The surface that this minibinder covers on Cps25L, a protein from Bacillota, is built from loops. It offers exposed aromatic rings, charged and polar side chains, and stretches of backbone open to hydrogen bonding. All structures here are modelled, so every effect on binding is a prediction rather than a measurement.

The target sequence is: MDNQFFYEYTKIRRLKLWLINDHWIYINKYLKYLRKEEKYYKKSNWCYKLLEIYYARKKNILGSKLGFLIPPNSLGENVTLWHHGSIIINGDAQIGDGCILHGSNCIGNNGKDLGAPKLGNNVDVGFGVVIIGDIFIADNVKIAAGAVVTKSCYTQGATLVGVPAREIEFKG

The 64-residue starting binder is: SEAAALPLILFYYRRRGATSLEELRQWAERAIREGRASENLRRVYDYLTRHAGESDEELFRRLA

Modelled complex:
Amino acid sequence: MDNQFFYEYTKIRRLKLWLINDHWIYINKYLKYLRKEEKYYKKSNWCYKLLEIYYARKKNILGSKLGFLIPPNSLGENVTLWHHGSIIINGDAQIGDGCILHGSNCIGNNGKDLGAPKLGNNVDVGFGVVIIGDIFIADNVKIAAGAVVTKSCYTQGATLVGVPAREIEFKG
Amino acid sequence: SEAAALPLILFYYRRRGATSLEELRQWAERAIREGRASENLRRVYDYLTRHAGESDEELFRRLA
Repeated sequence: MDNQFFYEYTKIRRLKLWLINDHWIYINKYLKYLRKEEKYYKKSNWCYKLLEIYYARKKNILGSKLGFLIPPNSLGENVTLWHHGSIIINGDAQIGDGCILHGSNCIGNNGKDLGAPKLGNNVDVGFGVVIIGDIFIADNVKIAAGAVVTKSCYTQGATLVGVPAREIEFKG
Repeated sequence: SEAAALPLILFYYRRRGATSLEELRQWAERAIREGRASENLRRVYDYLTRHAGESDEELFRRLA
């Protein structure tokens, strides 16, 4: 379930957030429309095509408010989207399950190379992180806030920091 | 390097929904023949071909 943390709140807390029109309401609704759009994406039945268009439209209306542009089937399952603010993902990007995107993220090609980023499972994409190019990021990598990632990281569980991002070493 | 192939194998295995590493190797081979393979997919194919005599369990254990 996307944004699982929200559904672990009490029903009273969720109702309070709904009453004050909190940003979690919009982010979680965006994710629901994205998954509905994916359910009907490129099905041959024309009724399913109408449902695809309907949910794509509902998603894009919220996307304009949130700064989100996330094509169907780029973002893996059970993700966490923490904050509104731009999250822009190229349709050719492949992002694994359980990833966390903190907000103000761009994940796309560099305009020169063919292909887009491929992220493994459980990658933590810090606030303001940009990931560009035909690159691969291994499982469980943590990308520090503000980093600009232009090279692959094949080391599971690594931490990437800086502009340009580099893998840093921690003493255990 | 050869160690870089293991995280890629895991990525493509999950994404493809493969039931065995031999299935993944054959799919990668077809992609290469058809001119559809990225450099990373070629790395996966090369690794799986060099290690074809090893069980799926042995290869996945190296990721642990």

The binder's first helix lays Ala4, Pro7, Leu8 and Phe11 across a patch that includes the target's Phe136 and Tyr154, with Arg14 and Arg15 adding polar contacts. From its third helix, Asn40 and Arg43 hydrogen-bond to that same tyrosine. Each candidate is made from the best design so far, the current lead, and compared with it.

The first candidate is A3Q+P7Q+N40L. Binder Ala3 has no steady contact, Pro7 rests on target Phe136, and Asn40 hydrogen-bonds to target Tyr154. In the prediction, this variant looks like a far better binder than the starting design, and it becomes the current lead. Gln3 stays free, while Gln7 lies against both target rings and hydrogen-bonds to the backbone of Tyr154. Leu40 packs against target Asp134, Ile135 and Phe136, and its backbone, the backbone of binder Glu39 and binder Ser38 all hydrogen-bond to Asp134. The third helix seems better seated, though this comparison cannot divide the credit among the mutations.

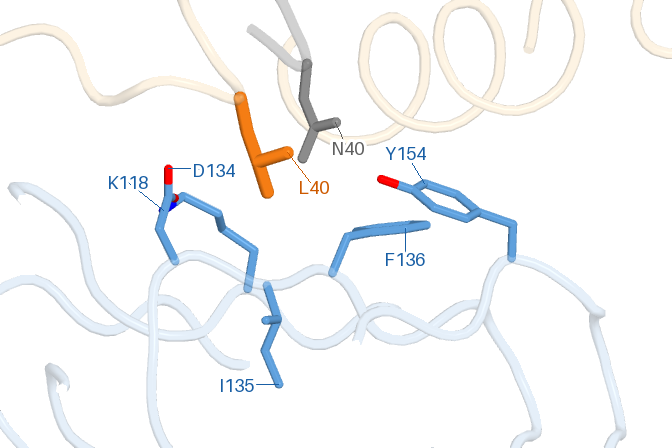
N40L beside target Asp134, Ile135, Phe136 and Tyr154, with the old side chain gray, the new one orange and target residues blue. Throughout, dashed lines are the polar contacts of just the one model drawn; the description keeps to bonds found in a majority of the models.

A64Q changes the binder's final residue, which has no lasting contact with the target. If it is introduced, the predicted verdict for binding is improvement, and it is carried forward. Gln64 also stays clear of the target, so contacts do not explain the gain.

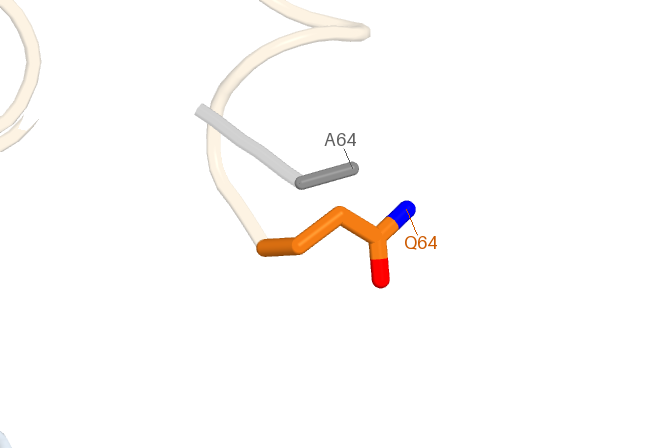
A64Q, with no target residue near enough to be drawn.

L40Y replaces the binder leucine that sits against target Asp134, Ile135 and Phe136. Placed in the current lead, it shifts predicted binding very unfavorably and is discarded. Tyr40 reaches target Lys118 and Asp134 but leaves Ile135 and Phe136, and binder Ser38 and Glu39 lose their bonds to Asp134. The ring is probably too bulky for the leucine's niche.

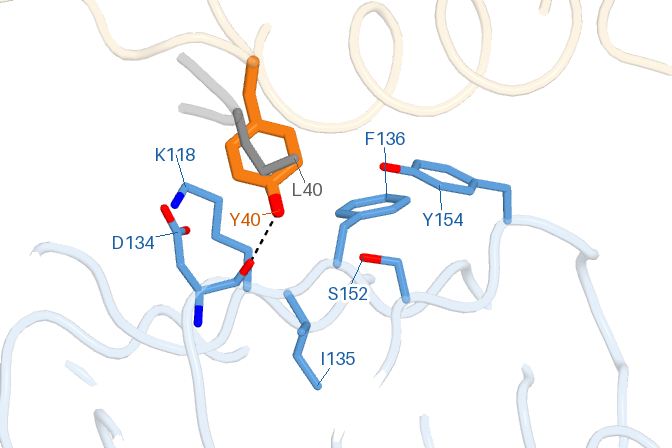
L40Y among target Lys118, Asp134, Ile135, Phe136 and Tyr154.

In Q7R+Y13F+L21V, only binder Gln7 starts with steady contacts, to target Phe136 and Tyr154. The variant looks like a far worse binder in the model, and the current lead stands. Arg7 keeps Phe136 but trades Tyr154 for a salt bridge with target Asp139. The pose shifts, and binder Arg14 loses its own bridge to that aspartate. Competition between the arginines is a plausible cause, although Phe13 and Val21, both off the interface, could affect the fold.

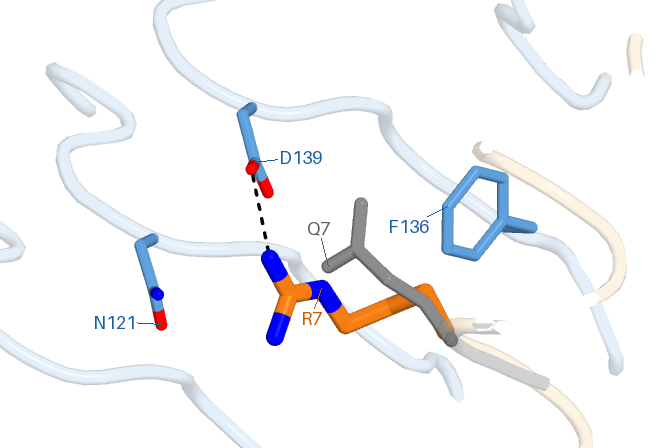
Q7R near target Asn121, Phe136 and Asp139, with the old binder laid onto the new pose.

L40N restores the original asparagine in place of the binder leucine that covers target Asp134, Ile135 and Phe136. The computed verdict is severe impairment, so the leucine stays. Asn40 only grazes these residues, while binder Ser38 loses its bond to Asp134 and binder Gln7 lets go of target Tyr154. This isolates Leu40 as an important contributor. With both a polar amide and a large ring faring poorly, the site appears to want a medium-sized aliphatic group.

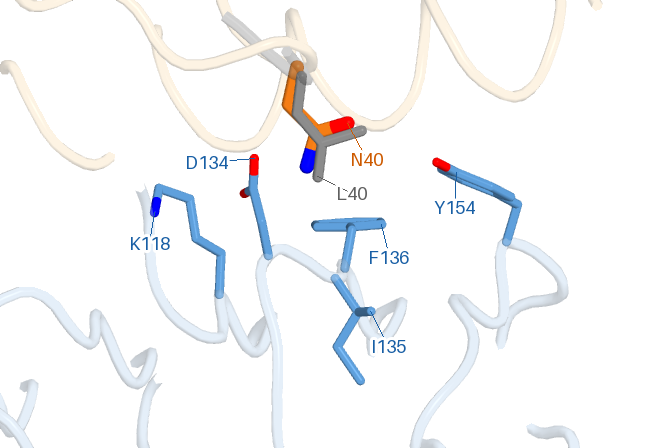
L40N with target Lys118, Asp134, Ile135, Phe136 and Tyr154.

R14T removes the binder arginine that pairs with target Asp139. In the current lead it shifts predicted binding unfavorably, and it is dropped. Thr14 holds no steady contact, and neighboring Arg15 loses hydrogen bonds to target Gln94 and the Asn73 backbone. Short and uncharged, threonine presumably cannot make up for the salt bridge.

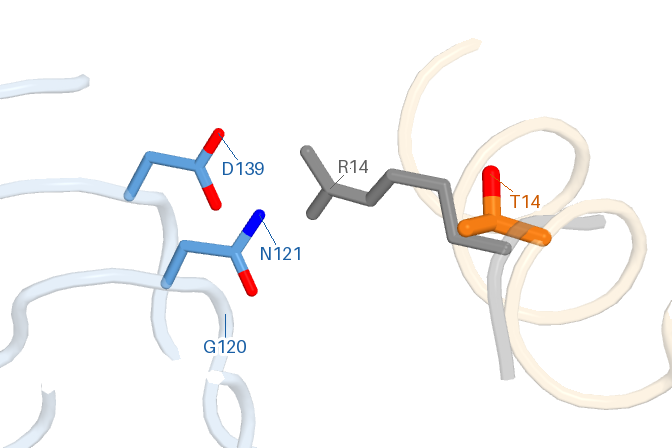
R14T near target Gly120, Asn121 and Asp139.

F11I+A37L+S38K alters two regions of the binder. Phe11 nestles among target Gln94, Lys118, Leu119, Gly120 and Phe136; Ala37 brushes target Leu114; and Ser38 rests on Leu114 while hydrogen-bonding to Asp134. The variant is predicted to be a far worse binder and is set aside. The model cannot place it reliably, so its contacts are unknown. Losing the broad ring or the small hydroxyl could be responsible, but no mutation can be singled out.

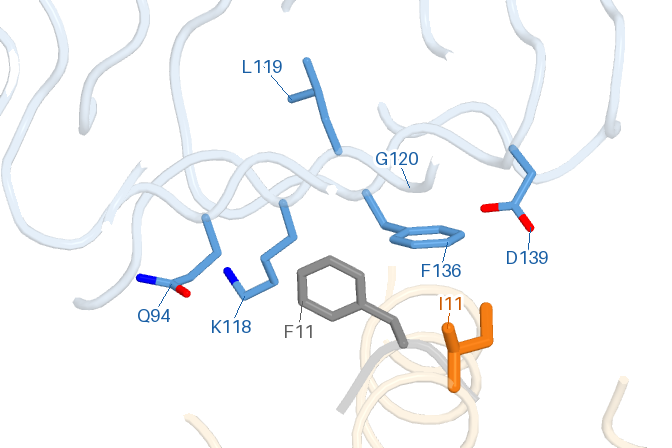
F11I near target Gln94, Lys118, Leu119, Gly120 and Phe136, with the variant laid onto the earlier design's pose.

E39R reverses the charge of a binder residue whose backbone hydrogen-bonds to target Asp134. If it is introduced, the expected verdict is essentially no change, and Glu39 is kept. Arg39 makes the same bond, which likely explains the indifference: a main-chain contact needs no particular side chain.

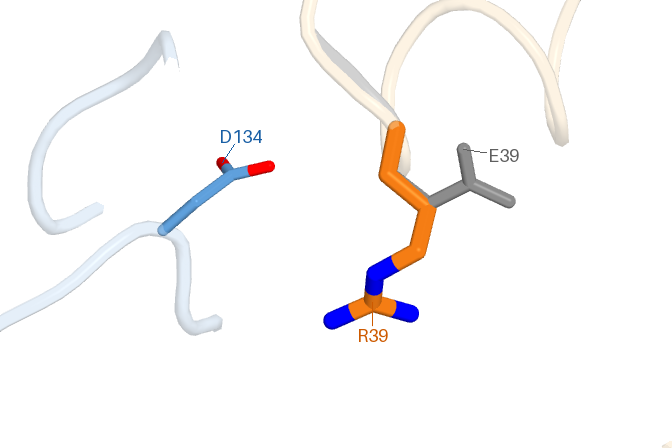
E39R beside target Asp134.

R15Q+R36K+R43A exchanges three binder arginines. Arg15 hydrogen-bonds to target Gln94 and the backbone of Asn73 and Ile95, whereas Arg36 and Arg43 merely skim target Leu114 and Tyr154, respectively. Together the mutations shift predicted binding unfavorably and are not kept. Gln15 retains only Gln94, Lys36 remains marginal, and Ala43 has no steady partner. Binder Phe11 also slips off target Leu119, and Leu40 off Phe136. Shorter reach at position 15 may contribute, but so may this looser packing.

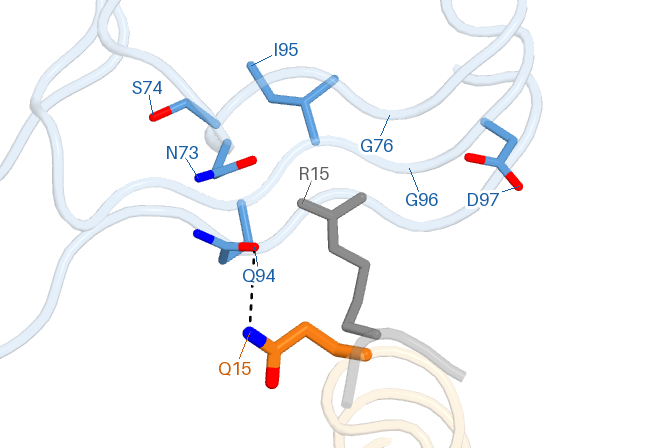
R15Q near target Asn73, Ser74, Gln94 and Ile95.

Y12A+R15S+S38G trims binder Tyr12, which leans on target Lys118; Arg15, which bonds to target Asn73, Gln94 and Ile95; and Ser38, which meets target Leu114 and Asp134. This candidate looks like a far worse binder in the prediction and is rejected. No dependable pose emerges. Stripping several contacting side chains at once probably leaves too little to hold the binder in place.

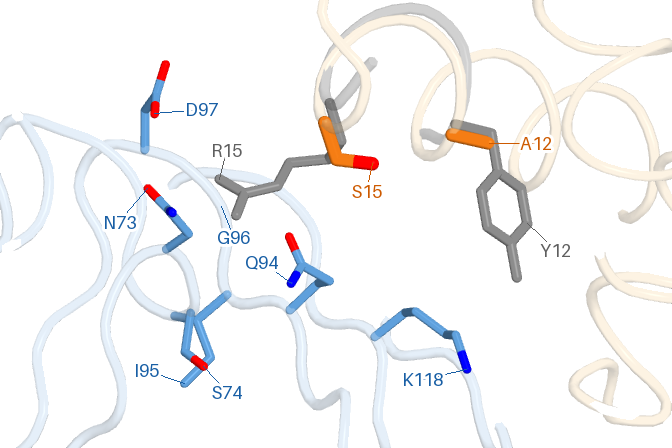
R15S and Y12A with target Asn73, Gln94, Ile95 and Lys118.

Y12L changes only the binder tyrosine lying against target Lys118. The predicted verdict is impairment, and the tyrosine is retained. Leu12 still touches the lysine, but binder Leu8 loses target Tyr154 and Leu40 loses Phe136. Tyrosine may cover the lysine's long side chain better, or help position the helix for packing elsewhere.

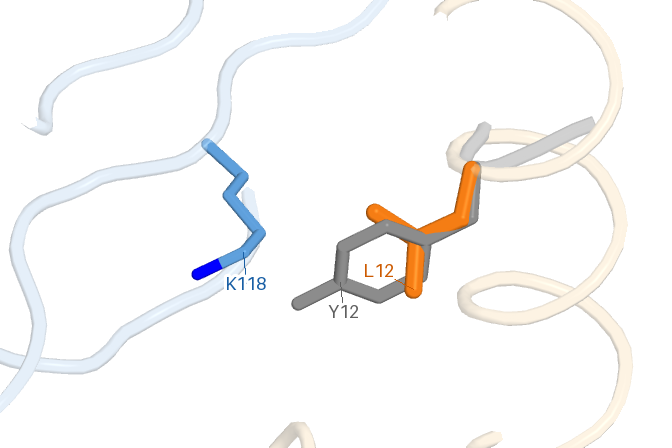
Y12L next to target Lys118.

Q7Y replaces the binder glutamine that contacts target Phe136 and Tyr154 and bonds to the latter's backbone. Placed in the current lead, it shifts modelled binding sharply for the worse and goes no further. Tyr7 packs against Phe136 and target Gln156, giving up Tyr154 entirely. Arginine here also lost Tyr154, which suggests that glutamine's length and amide suit this backbone site.

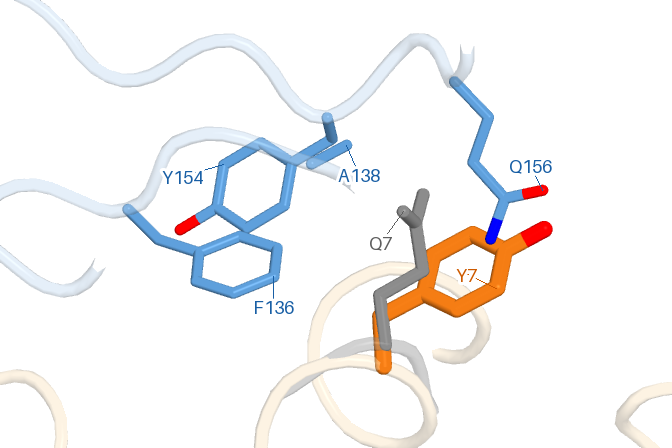
Q7Y among target Phe136, Ala138, Tyr154 and Gln156.

A4E lengthens a binder residue that touches target Tyr154. The variant looks like a better binder in the model and becomes the current lead. Glu4 packs against the same ring without forming a salt bridge, and binder Arg15 loses its bonds to the target backbone. The contacts give no clear explanation; glutamate may cover more of the ring, or stabilize the helix by placing negative charge near its amino end.

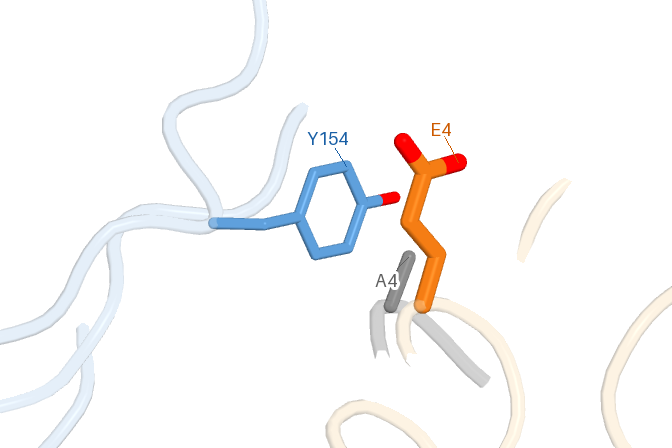
A4E beside target Tyr154.

A18F puts a ring on a binder loop residue with no steady target contact. If it is introduced, the computed verdict is little or no change, so Ala18 remains. Phe18 finds no partner either. Binder Arg15 gains bonds to the backbone of target Asn73 and Ser74, apparently without net benefit.

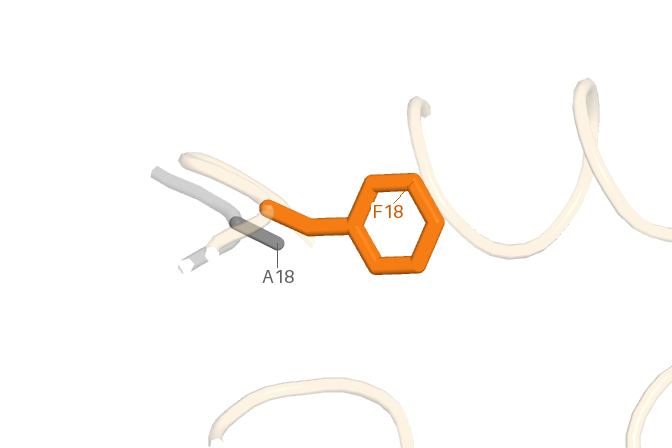
A18F, with no target residue within drawing range.

R16E reverses a charge on the binder's first helix, at a position with no persistent target contact. It shifts predicted binding unfavorably and is not adopted. Glu16 also lacks a partner, and binder Arg15 gains the same backbone bonds as with A18F. Contacts do not account for the loss, which might reflect longer-range electrostatics or helix stability.

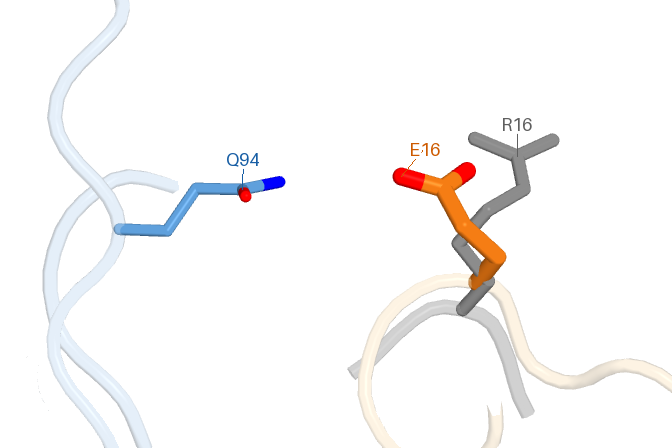
R16E with target Gln94.

E39K places lysine where the binder's backbone bonds to target Asp134. In the prediction, the variant looks like neither a better nor a worse binder than the current lead, which stays unchanged. The backbone bond persists, and binder Arg43 adds a hydrogen bond to target Tyr154. As with arginine, the side chain at position 39 seems to matter little.

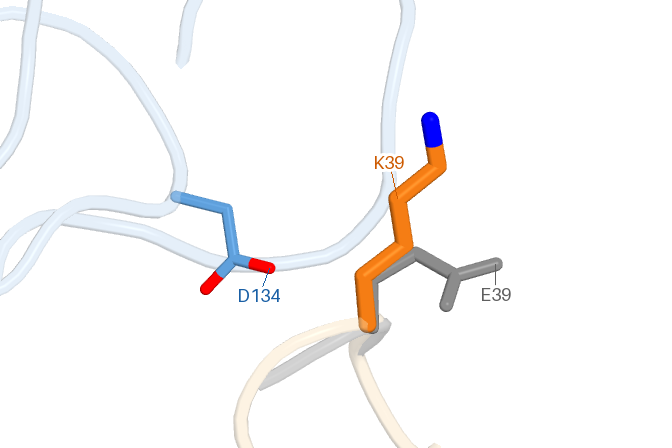
E39K beside target Asp134.

E4N+L8F+Y12F changes one face of the binder's first helix, where Glu4 touches target Tyr154, Leu8 touches Phe136 and Tyr154, and Tyr12 touches Lys118. The predicted verdict is severe impairment, and none of these mutations is kept. The binder's placement becomes too uncertain to read contacts. Phe8 might crowd the target's rings, but its effect cannot be separated from the other two.

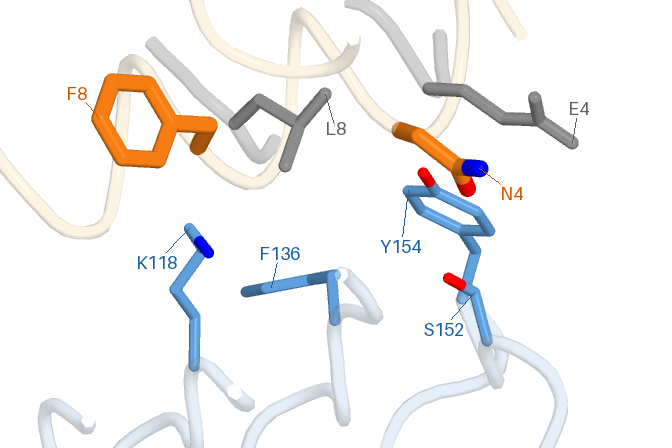
L8F and E4N near target Lys118, Phe136 and Tyr154, with the variant laid onto the earlier design's pose.

E4P+L8I+L63A alters binder Glu4, on target Tyr154; Leu8, on target Phe136 and Tyr154; and Leu63, which has no steady partner. Placed in the current lead, the set shifts predicted binding unfavorably and is left out. Pro4 and Ile8 keep the same partners, and Ala63 stays free, so the contacts leave the decline unexplained. Proline and β-branched isoleucine may subtly alter the helix or its fit.

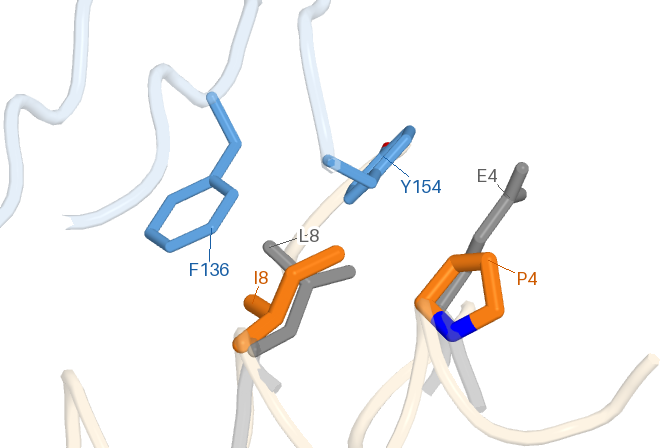
L8I and E4P against target Phe136 and Tyr154.

The best design overall carries A3Q+A4E+P7Q+N40L+A64Q. It is predicted to bind far better than the starting design, with a confidently modelled interface.

Its sequence is: SEQEALQLILFYYRRRGATSLEELRQWAERAIREGRASELLRRVYDYLTRHAGESDEELFRRLQ

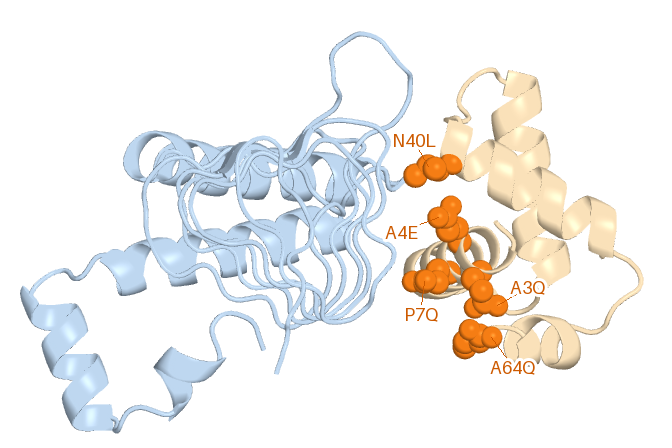
The whole final complex, with the target pale blue, the binder pale orange and side chains that differ from the start as orange spheres.

On this target, the predictions favor close-fitting cover for the patch formed by Asp134, Ile135, Phe136 and Tyr154. Binder position 40 wants a medium-sized aliphatic side chain such as leucine, and position 7 a glutamine that can lie against both rings and bond to the Tyr154 backbone. Glutamate is preferred to alanine at position 4. Around these, the models favor binder Tyr12 against target Lys118 and binder Arg14 paired with target Asp139. Binder Leu8 and Phe11 supply hydrophobic packing, and Arg15 and Ser38 supply hydrogen bonds; they are worth keeping, although each was changed only in combination.

The predictions argue against tyrosine at binder positions 7 and 40, asparagine at 40, leucine at 12, threonine at 14 and, less certainly, arginine at 7. Position 39 binds through its backbone and accepts either charge. Away from the interface, glutamine at 64 and arginine rather than glutamate at 16 are favored, for reasons the contacts do not reveal.